The target is a bacterial RelE/ParE family toxin of a type II toxin-antitoxin system: MVQVHISRPAEADLEHIFAVSLERWGEDGRARYLALVKAAFHAIASDPKGPTTRDRSALLAGTRSLHLRHVPGDHRVRDPVHVIFYRAGRASVEIVRVLHERMDPGDHLPRPSSRRRARRR

The starting binder is a nanobody of 116 residues: EVQLVESGGGLVQPGRSLTLSCAASGFGIFASAVGWYRQAPGKQRELVAAIDGGKITYADSVKGRFTISRDNAKNSIYLQMNSLRPEDTALYYCAALHLLIDKTYWGQGTQVTVSS

This is the structural model for those sequences.
């Protein structure tokens, strides 16, 4: 099982997700969703290219995703709506984003790394 | 990179108040169990106060005098210390257990000295 690292953007995604969960369903709902996300990270770390994951290289090279609905076990979360985007290396997995299933991931994934690539403002 | 940075310690007279702050960077504290610990000279480190989800816990020795809080928007944890006593003198550490990856982060500590 490889180490899991969470990117800064993914940390912000998770902060938002858990804040919404707390507001809508209280501490118990937040705790269940947190446990589901933790189980998803464990599944990714155990088998980064497992059958419930998807290749997302067309969006960003080396990127895969796992929809929370596909995480095994009874998490007592009805209809989870988030998708974890990650990159797997030999020693670690980096969680890149955690996005609502209705978002367009092309609008939210980081741009490919480049020394000459500059943002338009 | 992950950091917890404490501030607000100092030398104060008994009966006075201090507010400790802890700023977290590199991770979000919302998915963490967070707390304050202290270690007096010659003693083991002890829990002072913790927030885990909706539960707040205090050591018996500080109940009614200390209040822990967090501000998720500022990614910060606070300890309001009122009615300070000489036995509260210690190095105070901020700690966070990241619940998604089971990793504990510690600050470097801030000294609180309560002396006449």
């Amino acid at each position: 099982m490889v180490q899991v690292h969470i990117s800064r953007p993914a940390e912000a995604d998770l902060e938002h997700i858990f804040a919404v969960s707390l507001e809508r369903w209280g501490e118990d709902g937040r705790a269940r969703y947190l446990a589901l996300v933790k189980a998803a990270f464990h599944a990714i770390a155990s088998d980064p290219k497992g059958p419930t994951t998807r290749d997302r290289s067309a969006l960003l090279a080396g990127t895969r995703s796992l929809h929370l609905r596909h995480v095994p076990g009874d998490h007592r979360v009805r209809d989870p709506v988030h998708v974890i985007f990650y990159r797997a290396g030999r020693a670690s997995v980096e969680i890149v984003r955690v996005l609502h299933e209705r978002m367009d991931p092309g609008d939210h994934l980081p741009r490919p790394s480049s020394r000459r690539r500059a943002r338009r403002r | 990179e992950v950091q917890l940075v404490e501030s607000g310690g100092g030398l104060v007279q008994p009966g006075r108040s201090l507010t400790l702050s802890c700023a977290a960077s590199g991770f979000g504290i919302f998915a963490s169990a967070v707390g304050w610990y202290r270690q007096a000279p010659g003693k083991q480190r002890e829990l002072v106060a913790a927030i885990d989800g909706g539960k707040i816990t205090y050591a018996d020795s500080v109940k009614g005098r200390f209040t822990i809080s967090r501000d998720n928007a500022k990614n910060s944890i606070y300890l309001q210390m009122n009615s300070l006593r000489p036995e509260d003198t210690a190095l105070y550490y901020c700690a966070a257990l990241h619940l998604l990856i089971d990793k504990t982060y510690w600050g470097q500590g801030t000294q609180v000295t309560v002396s006449s």

The site is largely helical. The toxin offers a hydrophobic patch formed by Leu14, Phe18, Leu34, Val37 and Phe41, extended by Val4 and Ile6 on a strand and accompanied by the charged Arg8, Glu11, Glu15, Glu27, Arg30 and Lys38. The nanobody meets it mainly through CDR1 and CDR3. Residues are numbered sequentially along each chain, without an antibody numbering scheme.

All structures and outcomes described here come from computation, and none from experiment. Each candidate is compared with the parent sequence, the best design up to that point.

## Candidate 1: T104S

Binder Thr104, in CDR3, has no stable contact with the toxin. With serine there, the design ranks about level with the parent sequence, which is retained. Ser104 is equally unengaged, so the lost methyl group probably contributes little.

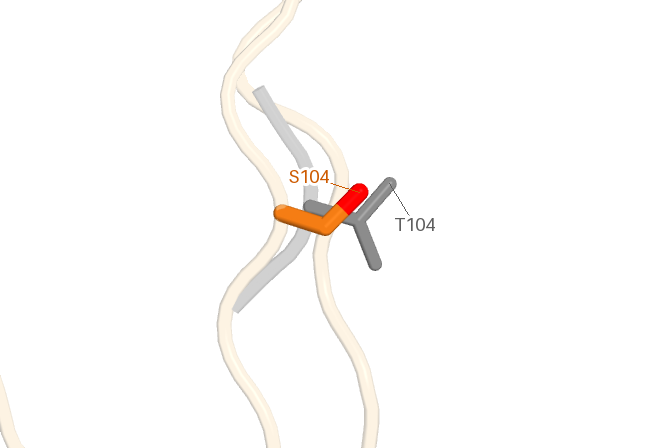
The T104S swap, with the old side chain in gray and the new in orange; target residues, blue in close-ups, are too distant to appear here. Here and below, any dashes link polar atoms that lie close in one sampled model; the text follows the consensus of the predictions, so the two can differ.

## Candidate 2: I29L/A33S/L97T/K103Q

In CDR1, Ile29 grazes target Glu15, while binder Ala33 and the CDR3 residues Leu97 and Lys103 make no lasting contact. Predicted binding is essentially unchanged, and the swaps are dropped. None of the new residues engages the toxin, which may explain the tolerance.

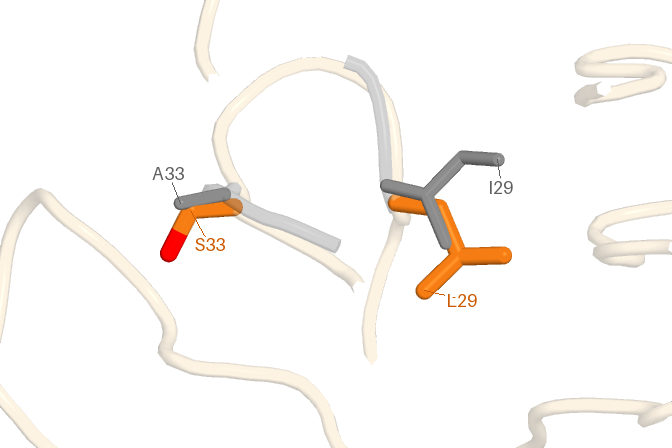
I29L and A33S, with no target residue near enough to draw.

## Candidate 3: G28K/A31V/I56P/H98N

Binder Gly28 lightly touches target Glu11 and Glu15, Ala31 rests against target Phe18, and His98 hydrogen-bonds to target Glu11; Ile56, in CDR2, has no steady partner. The candidate scores below the parent sequence. It cannot be placed reliably on the toxin, and the loss cannot be assigned to any one swap.

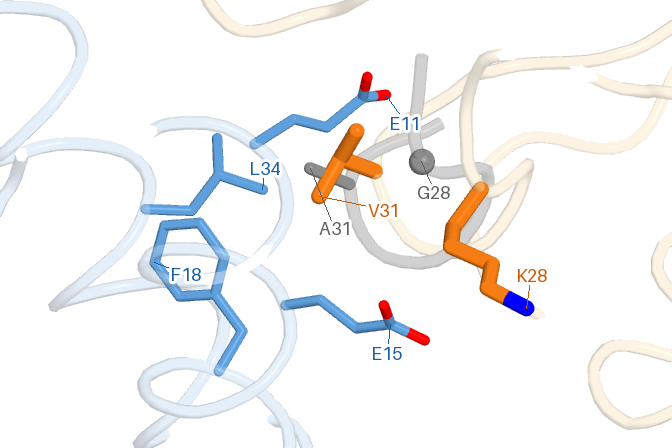
A31V and G28K beside target Glu11, Glu15, Phe18 and Leu34.

## Candidate 4: A31F/H98N/L100Y/I101Y

Binder Ala31 and His98 contact target Phe18 and Glu11, respectively. In CDR3, Leu100 sits among target Ile6, Leu14, Phe18, Leu34, Val37, Lys38 and Phe41, and Ile101 lies against target Val4 and Ile6. The result is a far poorer predicted binder, with no dependable pose. Three new aromatic rings may crowd a surface that accommodated smaller groups, although their effects are not separated.

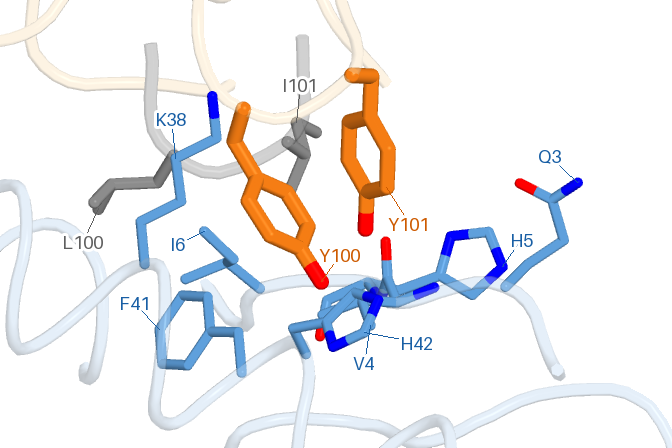
L100Y and I101Y laid onto the parent's pose, near target residues including Val4, Ile6, Lys38 and Phe41.

## Candidate 5: L100T

This swap alters only binder Leu100, in the middle of the hydrophobic patch. The design ranks far worse, and its position on the toxin becomes uncertain. Threonine is shorter, β-branched and partly polar, so it probably cannot fill the nonpolar space that leucine occupies.

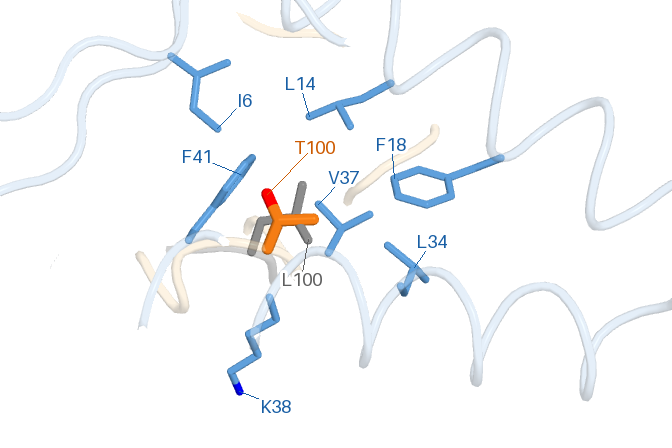
L100T among target Ile6, Leu14, Phe18, Leu34, Val37, Lys38 and Phe41.

## Candidate 6: G28E

Glutamate replaces the CDR1 glycine that skims target Glu11 and Glu15. The candidate is predicted to bind worse. No reliable complex emerges, but repulsion between the added carboxylate and those two glutamates is a plausible cause.

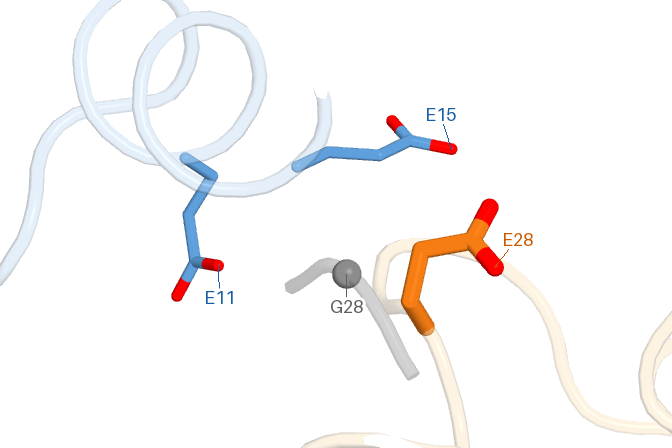
G28E next to target Glu11 and Glu15.

## Candidate 7: F27K/F30E/A31I/H98R

Binder Phe30 lies against target Phe18, Ala19 and Leu22 and has a backbone hydrogen bond to target Arg30. Binder Ala31 also meets Phe18, while binder Phe27 brushes target Glu11 and His98 hydrogen-bonds to it. Together the swaps rank worse and leave the pose unresolved. Trading the Phe30 ring for a charge could cost hydrophobic packing, though the other changes may share the blame.

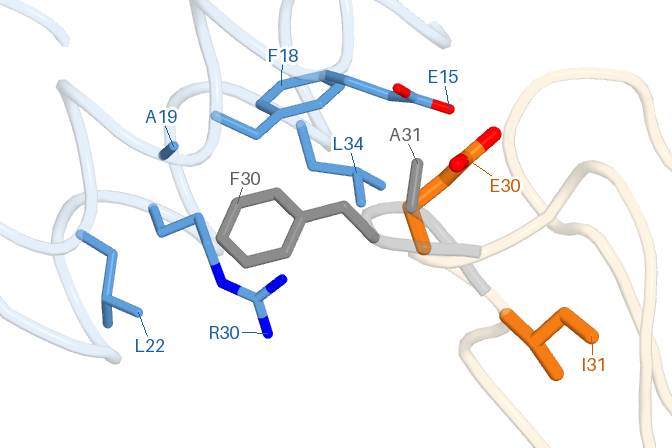
F30E and A31I with target Glu15, Phe18, Ala19, Leu22, Arg30 and Leu34.

## Candidate 8: G26E/G54K/L100S/D102G

On the binder, Gly26 just reaches target Arg8, Gly54 in CDR2 has a backbone hydrogen bond to target Glu27, Leu100 fills the hydrophobic patch, and Asp102 forms a salt bridge with target Lys38. This combination scores far below the parent sequence and yields no trustworthy pose. Given L100T, serine at position 100 might suffice to explain the drop, but it is not tested alone.

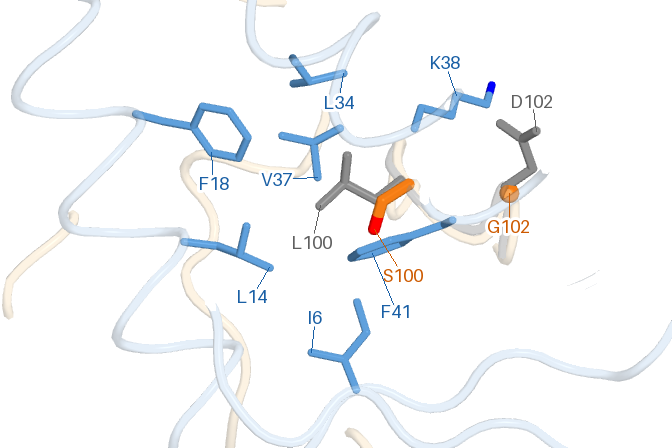
L100S and D102G laid onto the parent's pose, with target residues including Leu34, Val37, Lys38 and Phe41.

## Candidate 9: L97I

Leu97, in CDR3, has no regular partner on the toxin. Its isomer leaves the ranking about where it was and is not adopted. Ile97 also lacks a steady contact, and the shifts elsewhere, including a new backbone hydrogen bond from binder Leu99 to target Lys38 and some lost packing, appear to have little net effect.

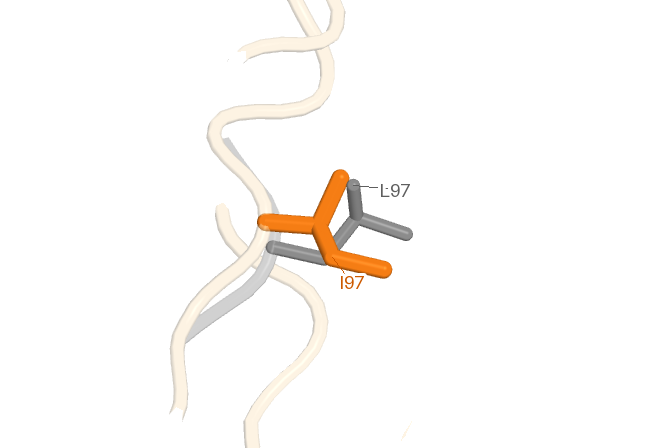
L97I, with no target residue within drawing distance.

## Candidate 10: L100D

Aspartate takes the place of binder Leu100 against the toxin's nonpolar side chains. Predicted binding is far worse, and no convincing pose is found. Aspartate branches much as leucine does, but burying its charge is likely to be costly, even with target Lys38 nearby.

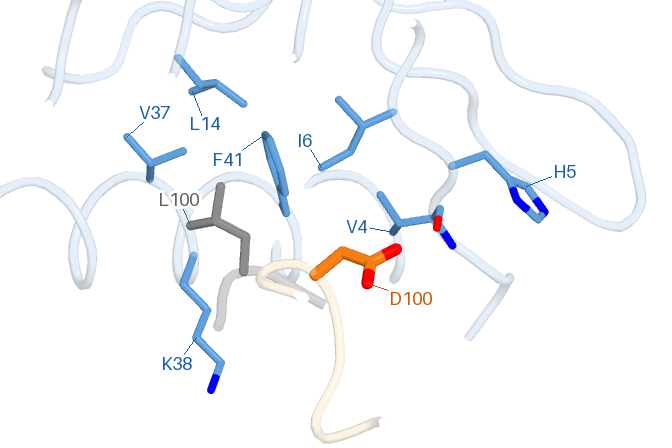
L100D laid onto the parent's pose, near target residues including Ile6, Leu14, Val37, Lys38 and Phe41.

## Candidate 11: A33S

Ala33 of CDR1, which makes no stable contact, is now changed alone. The design scores about the same as the parent sequence, which again stands. The added hydroxyl finds no steady partner on the toxin, in keeping with candidate 2.

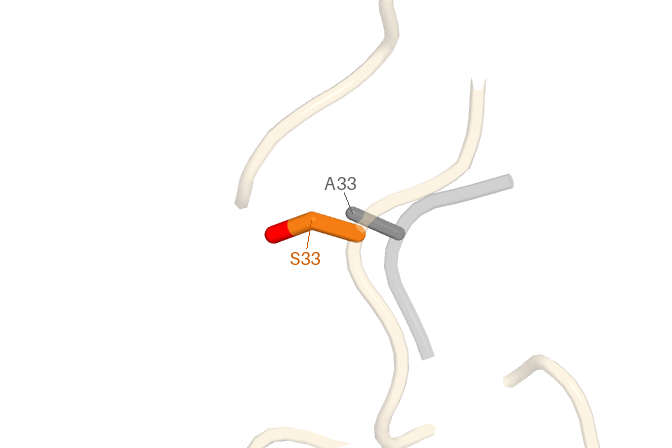
A33S, with no target residue close enough to show.

## Candidate 12: D102L

This CDR3 swap replaces the aspartate paired with target Lys38. It gives a much poorer predicted binder whose placement is uncertain. Leucine cannot form the salt bridge, which suggests that the charge pair helps hold the loop beside the hydrophobic patch.

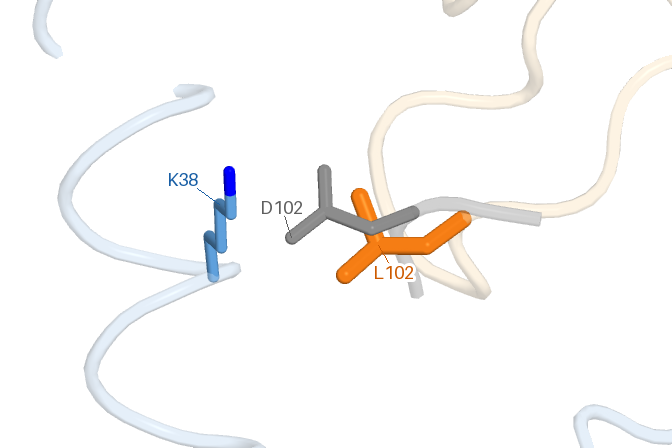
D102L beside target Lys38.

## Candidate 13: F27E

Phe27, in CDR1, makes only glancing contact with target Glu11. With glutamate here, the candidate ranks worse. Binder Glu27 only grazes target Arg8, and such marginal contacts do not explain the loss.

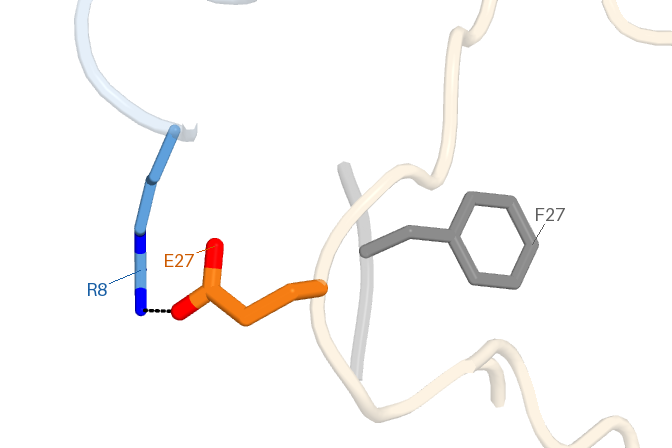
F27E near target Arg8, with the old binder laid onto the new pose.

## Candidate 14: H98N

Binder His98, hydrogen-bonded to target Glu11, is changed on its own. The candidate is predicted to bind better and becomes the parent sequence. Asn98 has no steady contact, but binder Phe30 gains target Glu11 and Leu14 while leaving Ala19, and binder Leu100 loses Leu14. The benefit may therefore come indirectly, through a resettling of the loops. In candidates 3 and 4, the accompanying swaps presumably outweighed it.

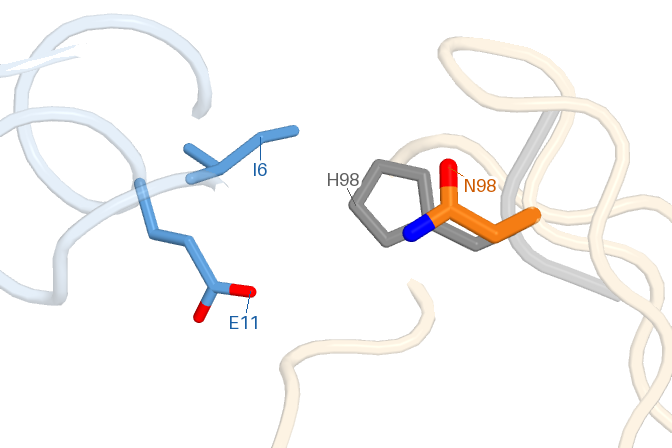
H98N with target Ile6 and Glu11.

## Candidate 15: G28R

In the new parent sequence, binder Gly28 has a backbone hydrogen bond to target Glu11. The arginine variant scores above it and is carried forward. Arg28 keeps that bond, lies along Glu11 and adds a salt bridge to target Glu15. Charge complementarity would account for both this gain and the loss with G28E. Lysine appeared here in the poorer candidate 3, but with other swaps, so whether it could serve remains open.

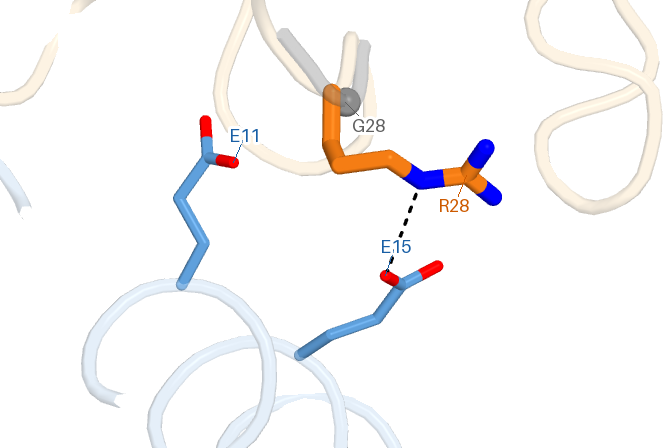
G28R with target Glu11 and Glu15.

## Candidate 16: K55S/N98H/K103Q/T104S

Binder Lys103 brushes target Gln3, whereas Lys55 in CDR2 and Asn98 and Thr104 in CDR3 have no persistent contacts. The candidate ranks better, and all four swaps are kept. The restored His98 only skims target Ile6, the other new residues have no steady partners, and binder Leu100 loses target Ile6 and Phe18. These contacts do not account for the gain, and no single swap can be credited. Asparagine at position 98 is evidently not required in this background.

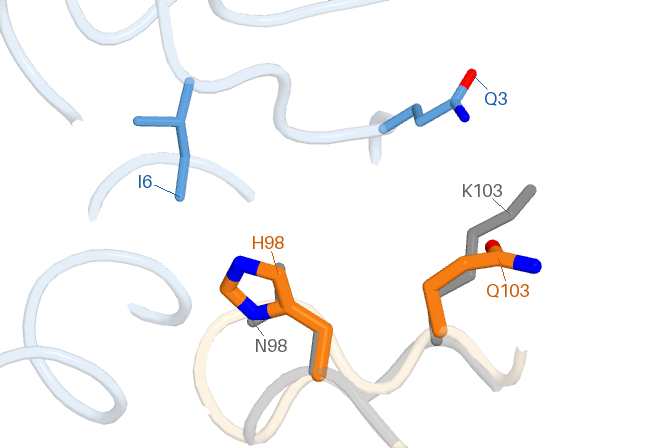
K103Q and N98H near target Gln3 and Ile6.

## The final design and its interface

Candidate 16 is the best design overall. It carries G28R/K55S/K103Q/T104S relative to the start, ranks far better than the starting nanobody, and has a confidently predicted interface.

Its sequence is: EVQLVESGGGLVQPGRSLTLSCAASGFRIFASAVGWYRQAPGKQRELVAAIDGGSITYADSVKGRFTISRDNAKNSIYLQMNSLRPEDTALYYCAALHLLIDQSYWGQGTQVTVSS

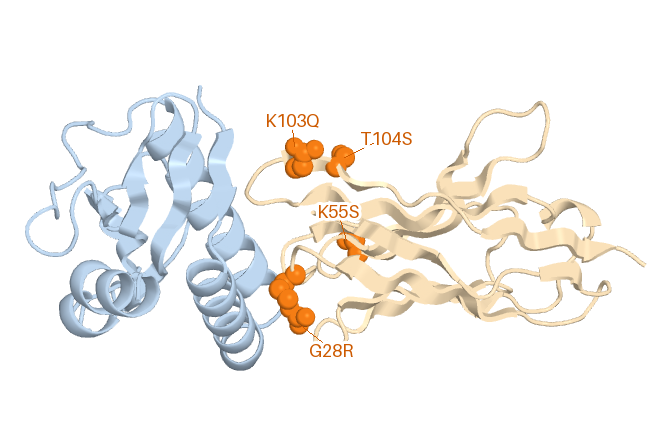
The final complex, with the target in pale blue, the binder in pale orange and the side chains that differ from the start as orange spheres.

The predictions favor a hydrophobic center flanked by complementary charges. In CDR3, Leu100 rests on target Leu34, Val37, Lys38 and Phe41, Ile101 covers target Val4 and Ile6, and Asp102 pairs with target Lys38. In CDR1, Phe30 lies against target Glu11, Leu14, Glu15 and Phe18 with a backbone hydrogen bond to target Arg30, while Arg28 engages the toxin's Glu11 and Glu15. The case for an aromatic residue at binder position 30 and an aliphatic one at 101 rests mainly on contacts, since neither is changed alone.

Binder positions 33, 97 and 104 tolerate conservative swaps, and either histidine or asparagine can serve at 98. The changes to avoid are a small polar or charged residue at 100, loss of the carboxylate at 102, and glutamate at 27 or 28. Predicted binding is best served by keeping leucine in the hydrophobic patch, aspartate beside the toxin's lysine, and arginine facing its pair of glutamates.